Engineer: The target is a PASTA domain-containing protein from Actinomycetota: MANTRVHRLISDGPPIRTWVMPDLGGLGRQRAESWVEDSGFRVTVRQVRITGRPAGTVVGQLPLAGYPIRSNDIVELTVAR

The starting binder is a nanobody, numbered sequentially along its chain: QVQLVESGGGLVQPGGSLRLSCAASGFTLSDYSMYWVRQAPGKGPEWLSHMSPDGGFIKYTDSVKGRFTISRDNAKNTLYLQMNSLKPDDTAVYYCVAFGGGRHRNIYWGQGTQVTVSS

In silico complex, binder last:
Amino acid sequence: MANTRVHRLISDGPPIRTWVMPDLGGLGRQRAESWVEDSGFRVTVRQVRITGRPAGTVVGQLPLAGYPIRSNDIVELTVAR
Amino acid sequence: QVQLVESGGGLVQPGGSLRLSCAASGFTLSDYSMYWVRQAPGKGPEWLSHMSPDGGFIKYTDSVKGRFTISRDNAKNTLYLQMNSLKPDDTAVYYCVAFGGGRHRNIYWGQGTQVTVSS
């Protein structure tokens, strides 16, 4: 039976929570920003001119989909304008 | 002050090669995940390659795999993209991007360097 004290040898502070970054592509800016903020991450927006995409559509993100993200990381959304 | 400066872009014929450089100042490249991203006029960003902070993990998008190579020189604090077998579809502004670093994990973009592949 595992001893719970062994699990606390990793660091002096609380464990850092890590999630897997979802794919936000195709969402509207407002919906994507709300998801990021409600999930506990900081958000910033970068806008680019794109032919054939509705203004306000998420066309890129960092961290990329499938990559790890930690508490207090910033998410940058690239949004069509 | 933090800065990323790309260079090495230019006009090249199809089938040619270029090496892009991205010189960093104000921070240490090996503390960051580094990316090459390109953007053609009227198109969305295309994330081409990623290198982990310790350099041990490297990915390429399928469209450049086998033709492009990401590397870095830690002594010069510079990231590189070797681009071979260039095609007209590779025409774009190329950016380097840094994500991560110390306790305030941030994103830094360079100004971009233009690559034009044309006869």

Where does it sit?

Analyst: Against target strands carrying Leu62, Tyr67, Ile74 and Glu76, and loops carrying Pro63, Leu64 and Asp73. All structures and outcomes here are computer predictions, and real binding may differ. Each design is compared with the reference, the best one so far.

Engineer: The binder's Ile107, in CDR3, packs against target Leu62, Ile74 and Glu76. Is I107N expected to raise or lower affinity?

Analyst: To lower it sharply. No reliable pose emerges, probably because a polar amide suits those greasy side chains poorly.

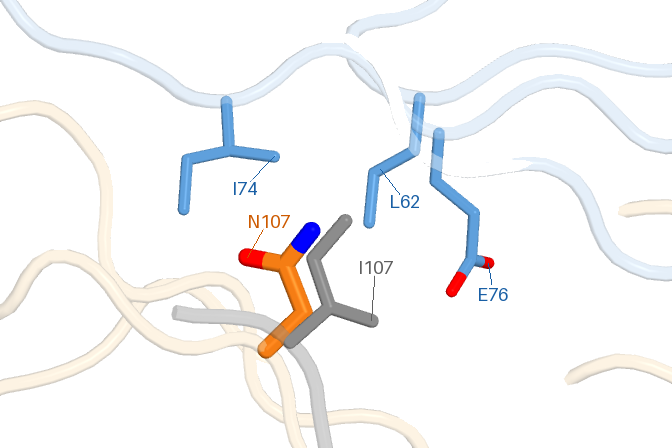
I107N beside target Leu62, Ile74 and Glu76, with the old side chain gray, the new one orange and target residues blue. In every panel, a dashed line is a polar contact in that particular model; some don't hold up in repeat predictions, and the text doesn't count them.

Engineer: Lys59, in CDR2, only grazes target Tyr67. Does K59L leave binding better or worse?

Analyst: Far worse, by prediction, with no convincing placement. So faint a contact doesn't explain the loss.

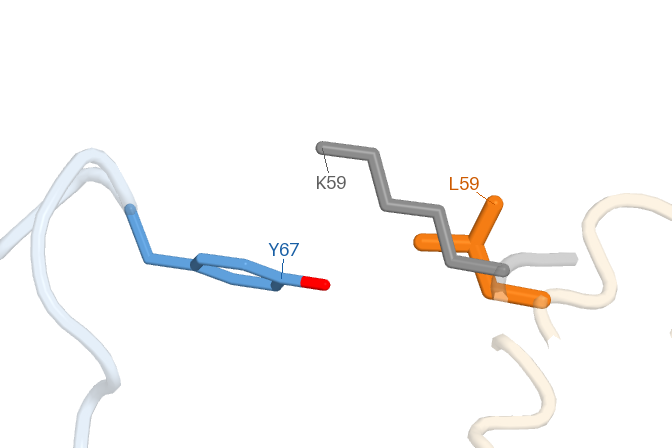
K59L beside target Tyr67.

Engineer: His50, also in CDR2, rests against target Tyr67. What does H50R do?

Analyst: It greatly weakens predicted binding, leaving the pose uncertain. Arginine may be too long or too charged for this spot.

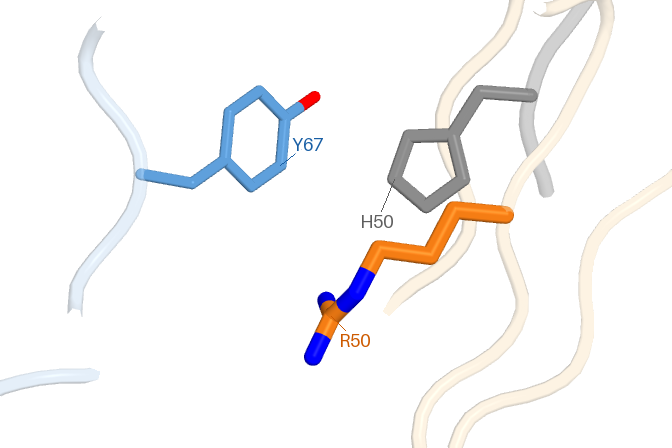
H50R beside target Tyr67.

Engineer: Tyr35, in CDR1, packs against target Leu62. Should I worry about Y35F?

Analyst: Yes, binding is predicted to worsen severely, with no dependable pose. Only the hydroxyl is removed, so it seems to matter, though the contacts don't show why.

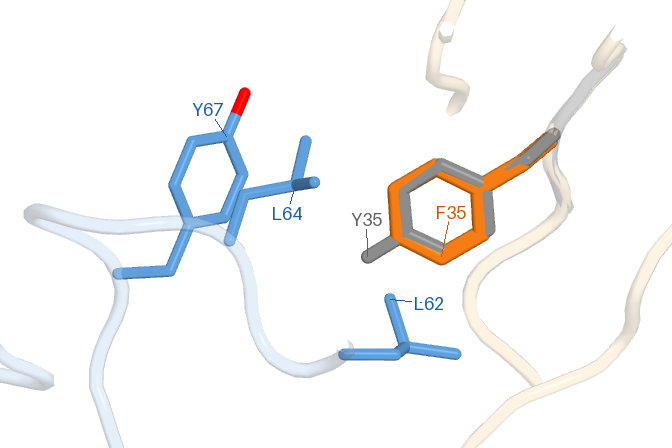
Y35F with target Leu62, Leu64 and Tyr67.

Engineer: Would Y35E, at that same contact with Leu62, hurt?

Analyst: Yes, it's predicted to hurt badly, again without a credible complex. Glutamate removes the ring and brings charge toward a leucine, both plausibly costly.

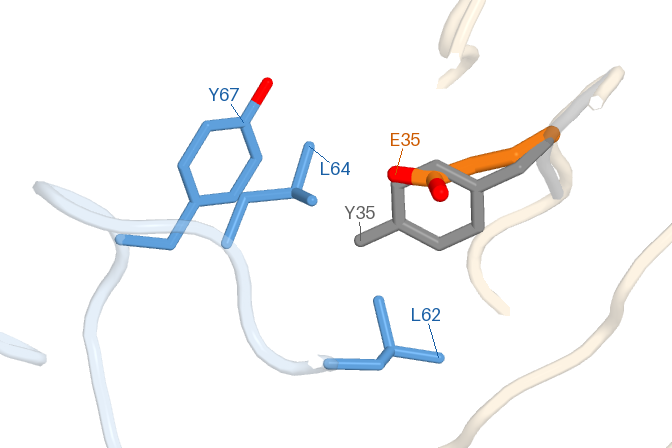
Y35E laid onto the earlier design's pose, with target Leu62, Leu64 and Tyr67.

Engineer: Asn106, in CDR3, brushes target Arg42 and Ile74. Is N106S expected to enhance or reduce affinity?

Analyst: To enhance it, so this becomes the reference. Serine only skims Ile74, but the binder's Gly102 gains a backbone hydrogen bond to target Arg70. A smaller side chain may let the loop settle differently.

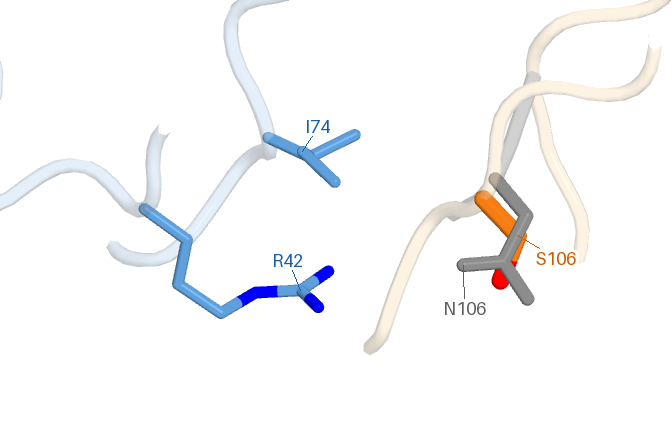
N106S with target Arg42 and Ile74.

Engineer: Back to Tyr35, lying against target Leu62. Is Y35V better or worse than the new reference?

Analyst: Predicted to be much worse. Valine hardly reaches Leu62. New contacts appear elsewhere, but the binder's Gly102 and Arg105 lose their backbone hydrogen bonds to target Arg70 and Arg42. With phenylalanine and glutamate also faring badly, the position seems to need both ring and hydroxyl.

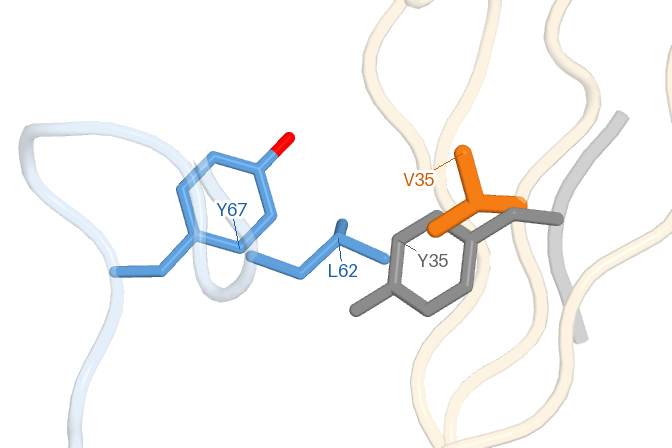
Y35V with target Leu62 and Tyr67.

Engineer: What does H50L do, given the histidine's packing against target Tyr67?

Analyst: Nothing notable; predicted binding holds steady, and His50 stays. Leucine also packs against Tyr67, suggesting that a medium-sized, uncharged side chain suffices.

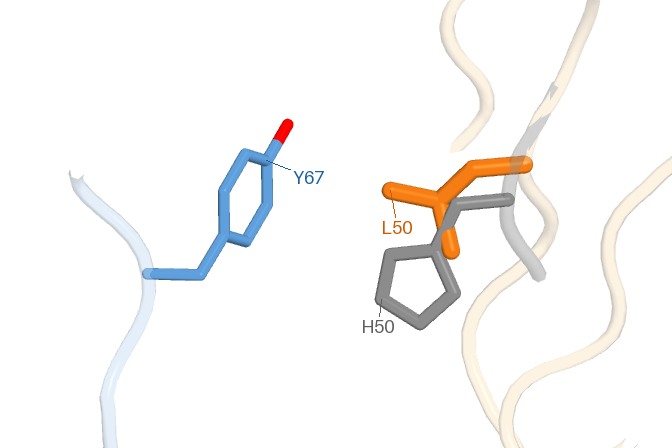
H50L beside target Tyr67.

Engineer: Phe99, in CDR3, contacts target Leu62, Pro63 and Asp73. Could F99Y wreck binding?

Analyst: No, it's expected to enhance it, and joins N106S in the reference. Tyrosine keeps Leu62 and Pro63, trades Asp73 for Ile74, and hydrogen-bonds to Ile74's backbone. That bond, presumably through the added hydroxyl, seems to outweigh losing the Gly102 bond and Arg105 packing at target Arg70.

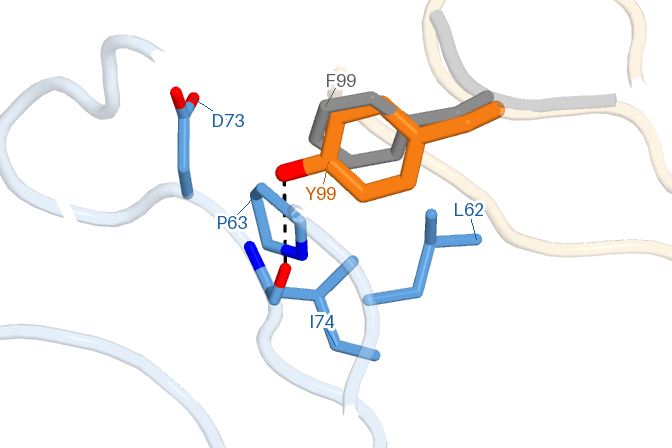
F99Y with target Leu62, Pro63, Asp73 and Ile74.

Engineer: Would I107T hurt, where isoleucine meets target Leu62, Ile74 and Glu76?

Analyst: Yes, a large loss is predicted. Of those three, threonine keeps only Glu76, and the binder's Arg105 loses its backbone bond to target Arg42. It is branched like isoleucine, but probably too polar for the hydrophobic patch.

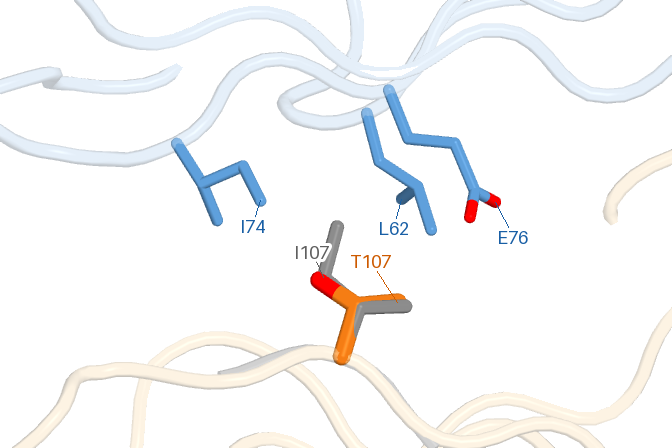
I107T with target Leu62, Ile74 and Glu76.

Engineer: Gly101, in CDR3, has no consistent contact with the target. Is G101T expected to raise or lower affinity?

Analyst: To raise it, so the reference takes this swap too. Threonine packs against target Asp73. The binder's Arg105 leaves Asp73 and the like-charged Arg70, exchanges its backbone bond to Arg42 for packing, and hydrogen-bonds to the backbone of target Asn72. Replacing a flexible glycine may also steady the loop.

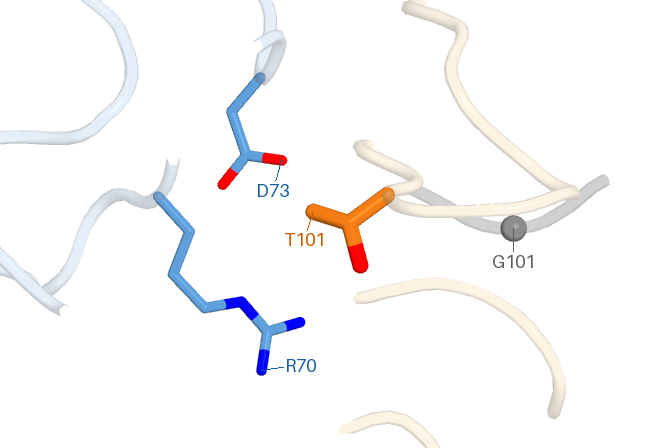
G101T with target Arg70 and Asp73, the old binder laid onto the new pose.

Engineer: Ile107 now packs against target Ile74 and Glu76. Does I107V leave binding better or worse?

Analyst: Neither; predicted binding is about equal, and isoleucine stays. Valine keeps both contacts. It is roughly threonine's size, which suggests hydrophobicity matters more than length here.

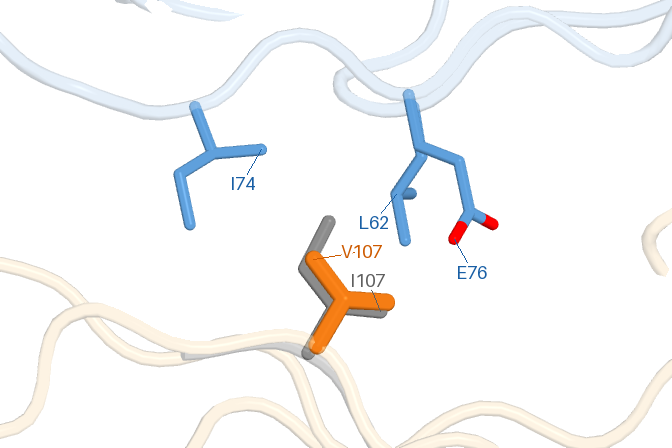
I107V with target Leu62, Ile74 and Glu76.

Engineer: Arg105, in CDR3, touches target Asn72, Ile74 and the like-charged Arg42, and bonds to Asn72's backbone. What does R105E do?

Analyst: It weakens predicted binding. Glutamate forms a salt bridge with Arg42 and still touches Ile74, but loses Asn72, while a hydrogen bond from the binder's His50 to target Tyr67 also disappears. The charge pairing apparently doesn't repay those losses.

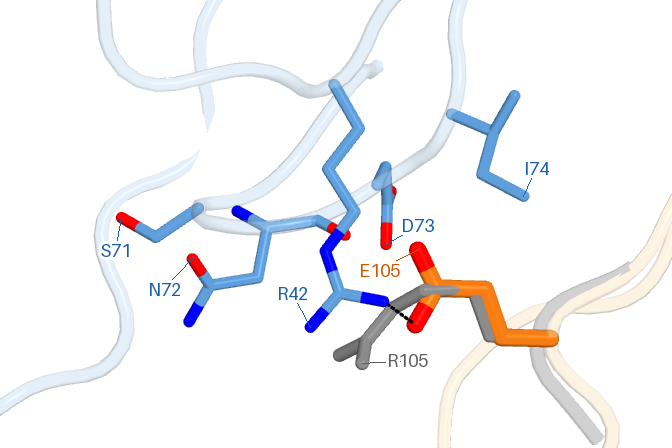
R105E with target Arg42, Ser71, Asn72, Asp73 and Ile74.

Engineer: Phe57, in CDR2, just skims target Tyr67. Should F57I worry me?

Analyst: No, it's predicted to leave binding much as it is, and the reference stands. Isoleucine makes no lasting contact, while the binder's Tyr35 picks up Tyr67. The phenylalanine ring probably contributes little.

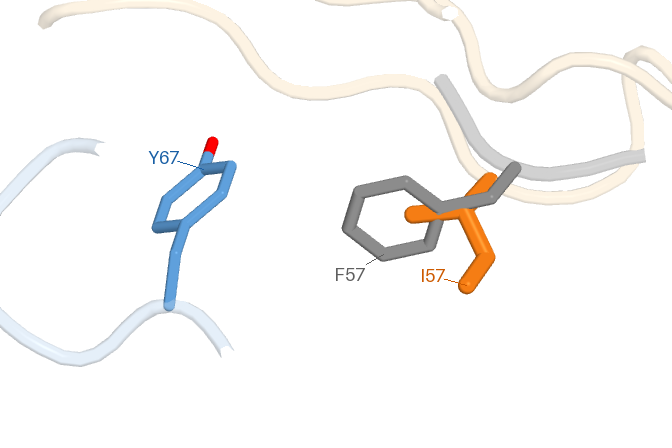
F57I beside target Tyr67.

Engineer: Thr101 rests against target Asp73. Would T101R hurt?

Analyst: No real effect is predicted, so threonine stays. Arginine keeps that packing, adds a salt bridge to Asp73 and bonds to the backbone of target Pro68. It also approaches the positive target Arg70, which may cancel the benefit.

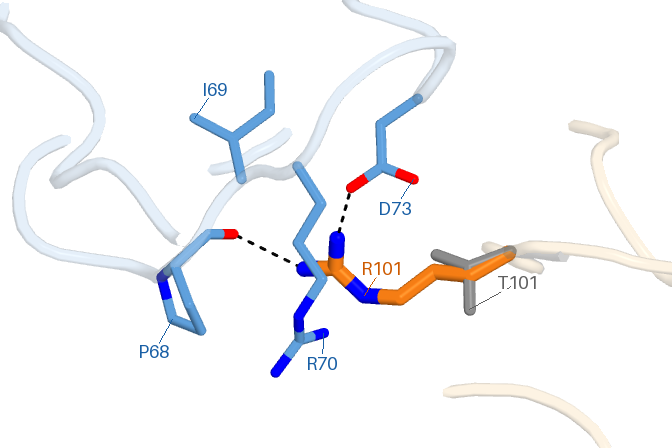
T101R with target Pro68, Ile69, Arg70 and Asp73.

Engineer: Tyr99 packs against target Leu62, Pro63 and Ile74, and bonds to Ile74's backbone. Is Y99V expected to enhance or reduce affinity?

Analyst: To reduce it greatly. Valine keeps only Leu62. The binder's Thr101 also loses target Asp73, and Arg105 loses its Arg42 packing and Asn72 bond, suggesting that the ring helps position the whole loop.

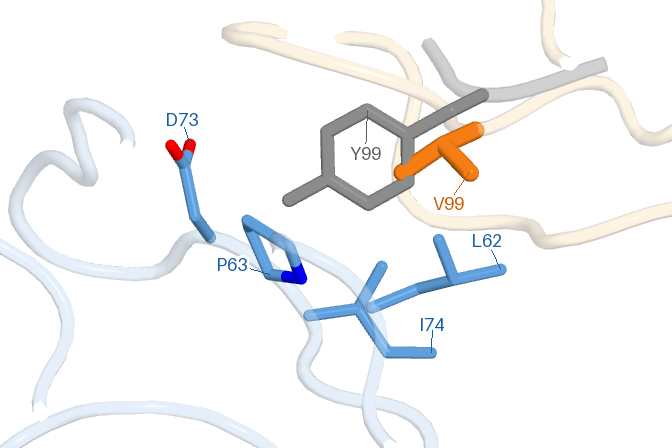
Y99V with target Leu62, Pro63, Asp73 and Ile74.

Engineer: And Y99G, at those same contacts: better or worse?

Analyst: Far worse in the prediction, with no trustworthy pose. Glycine offers neither packing nor a hydroxyl, and probably loosens the loop.

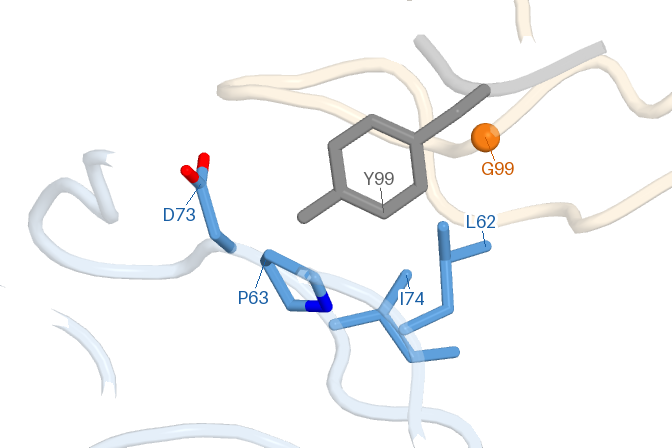
Y99G with target Leu62, Pro63, Asp73 and Ile74.

Engineer: Which design is best overall?

Analyst: F99Y/G101T/N106S, predicted to bind far better than the start, with a confidently modelled interface: QVQLVESGGGLVQPGGSLRLSCAASGFTLSDYSMYWVRQAPGKGPEWLSHMSPDGGFIKYTDSVKGRFTISRDNAKNTLYLQMNSLKPDDTAVYYCVAYGTGRHRSIYWGQGTQVTVSS

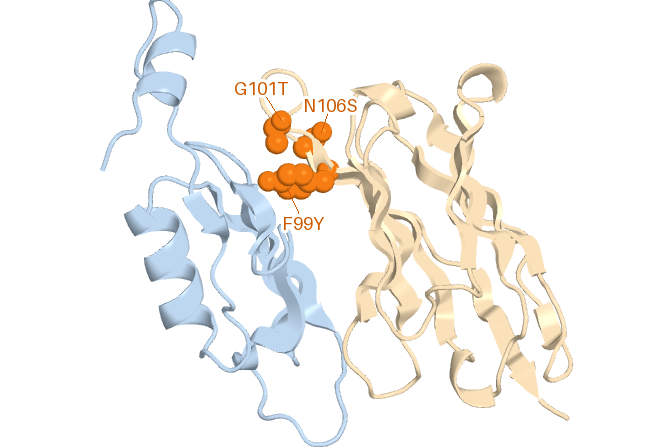
The whole final complex, target pale blue and binder pale orange, with side chains that differ from the start as orange spheres.

Engineer: So what does this target want from a binder?

Analyst: The predictions favor covering its hydrophobic Leu62, Pro63 and Ile74. That means tyrosine at binder position 35, tyrosine at 99 to add a bond to the target's backbone, and isoleucine or valine at 107. Around them, they favor histidine or leucine at 50, threonine or arginine at 101 against target Asp73, arginine at 105 reaching target Asn72, and serine at 106.

The binder's framework contributes throughout, though no swap tests it: Gln39 meets target Val48, Gly42 bonds backbone to backbone with Thr51, Pro45 meets Thr78, Trp47 covers Leu62 and Leu64, and Trp109 meets Arg46 and Glu76.

The predictions argue against trimming either tyrosine, polar residues at 107, arginine at 50, leucine for Lys59 and glutamate at 105. Neither new salt bridge improves predicted binding, so the modelled site seems to reward close packing and backbone hydrogen bonds more than added charge pairs.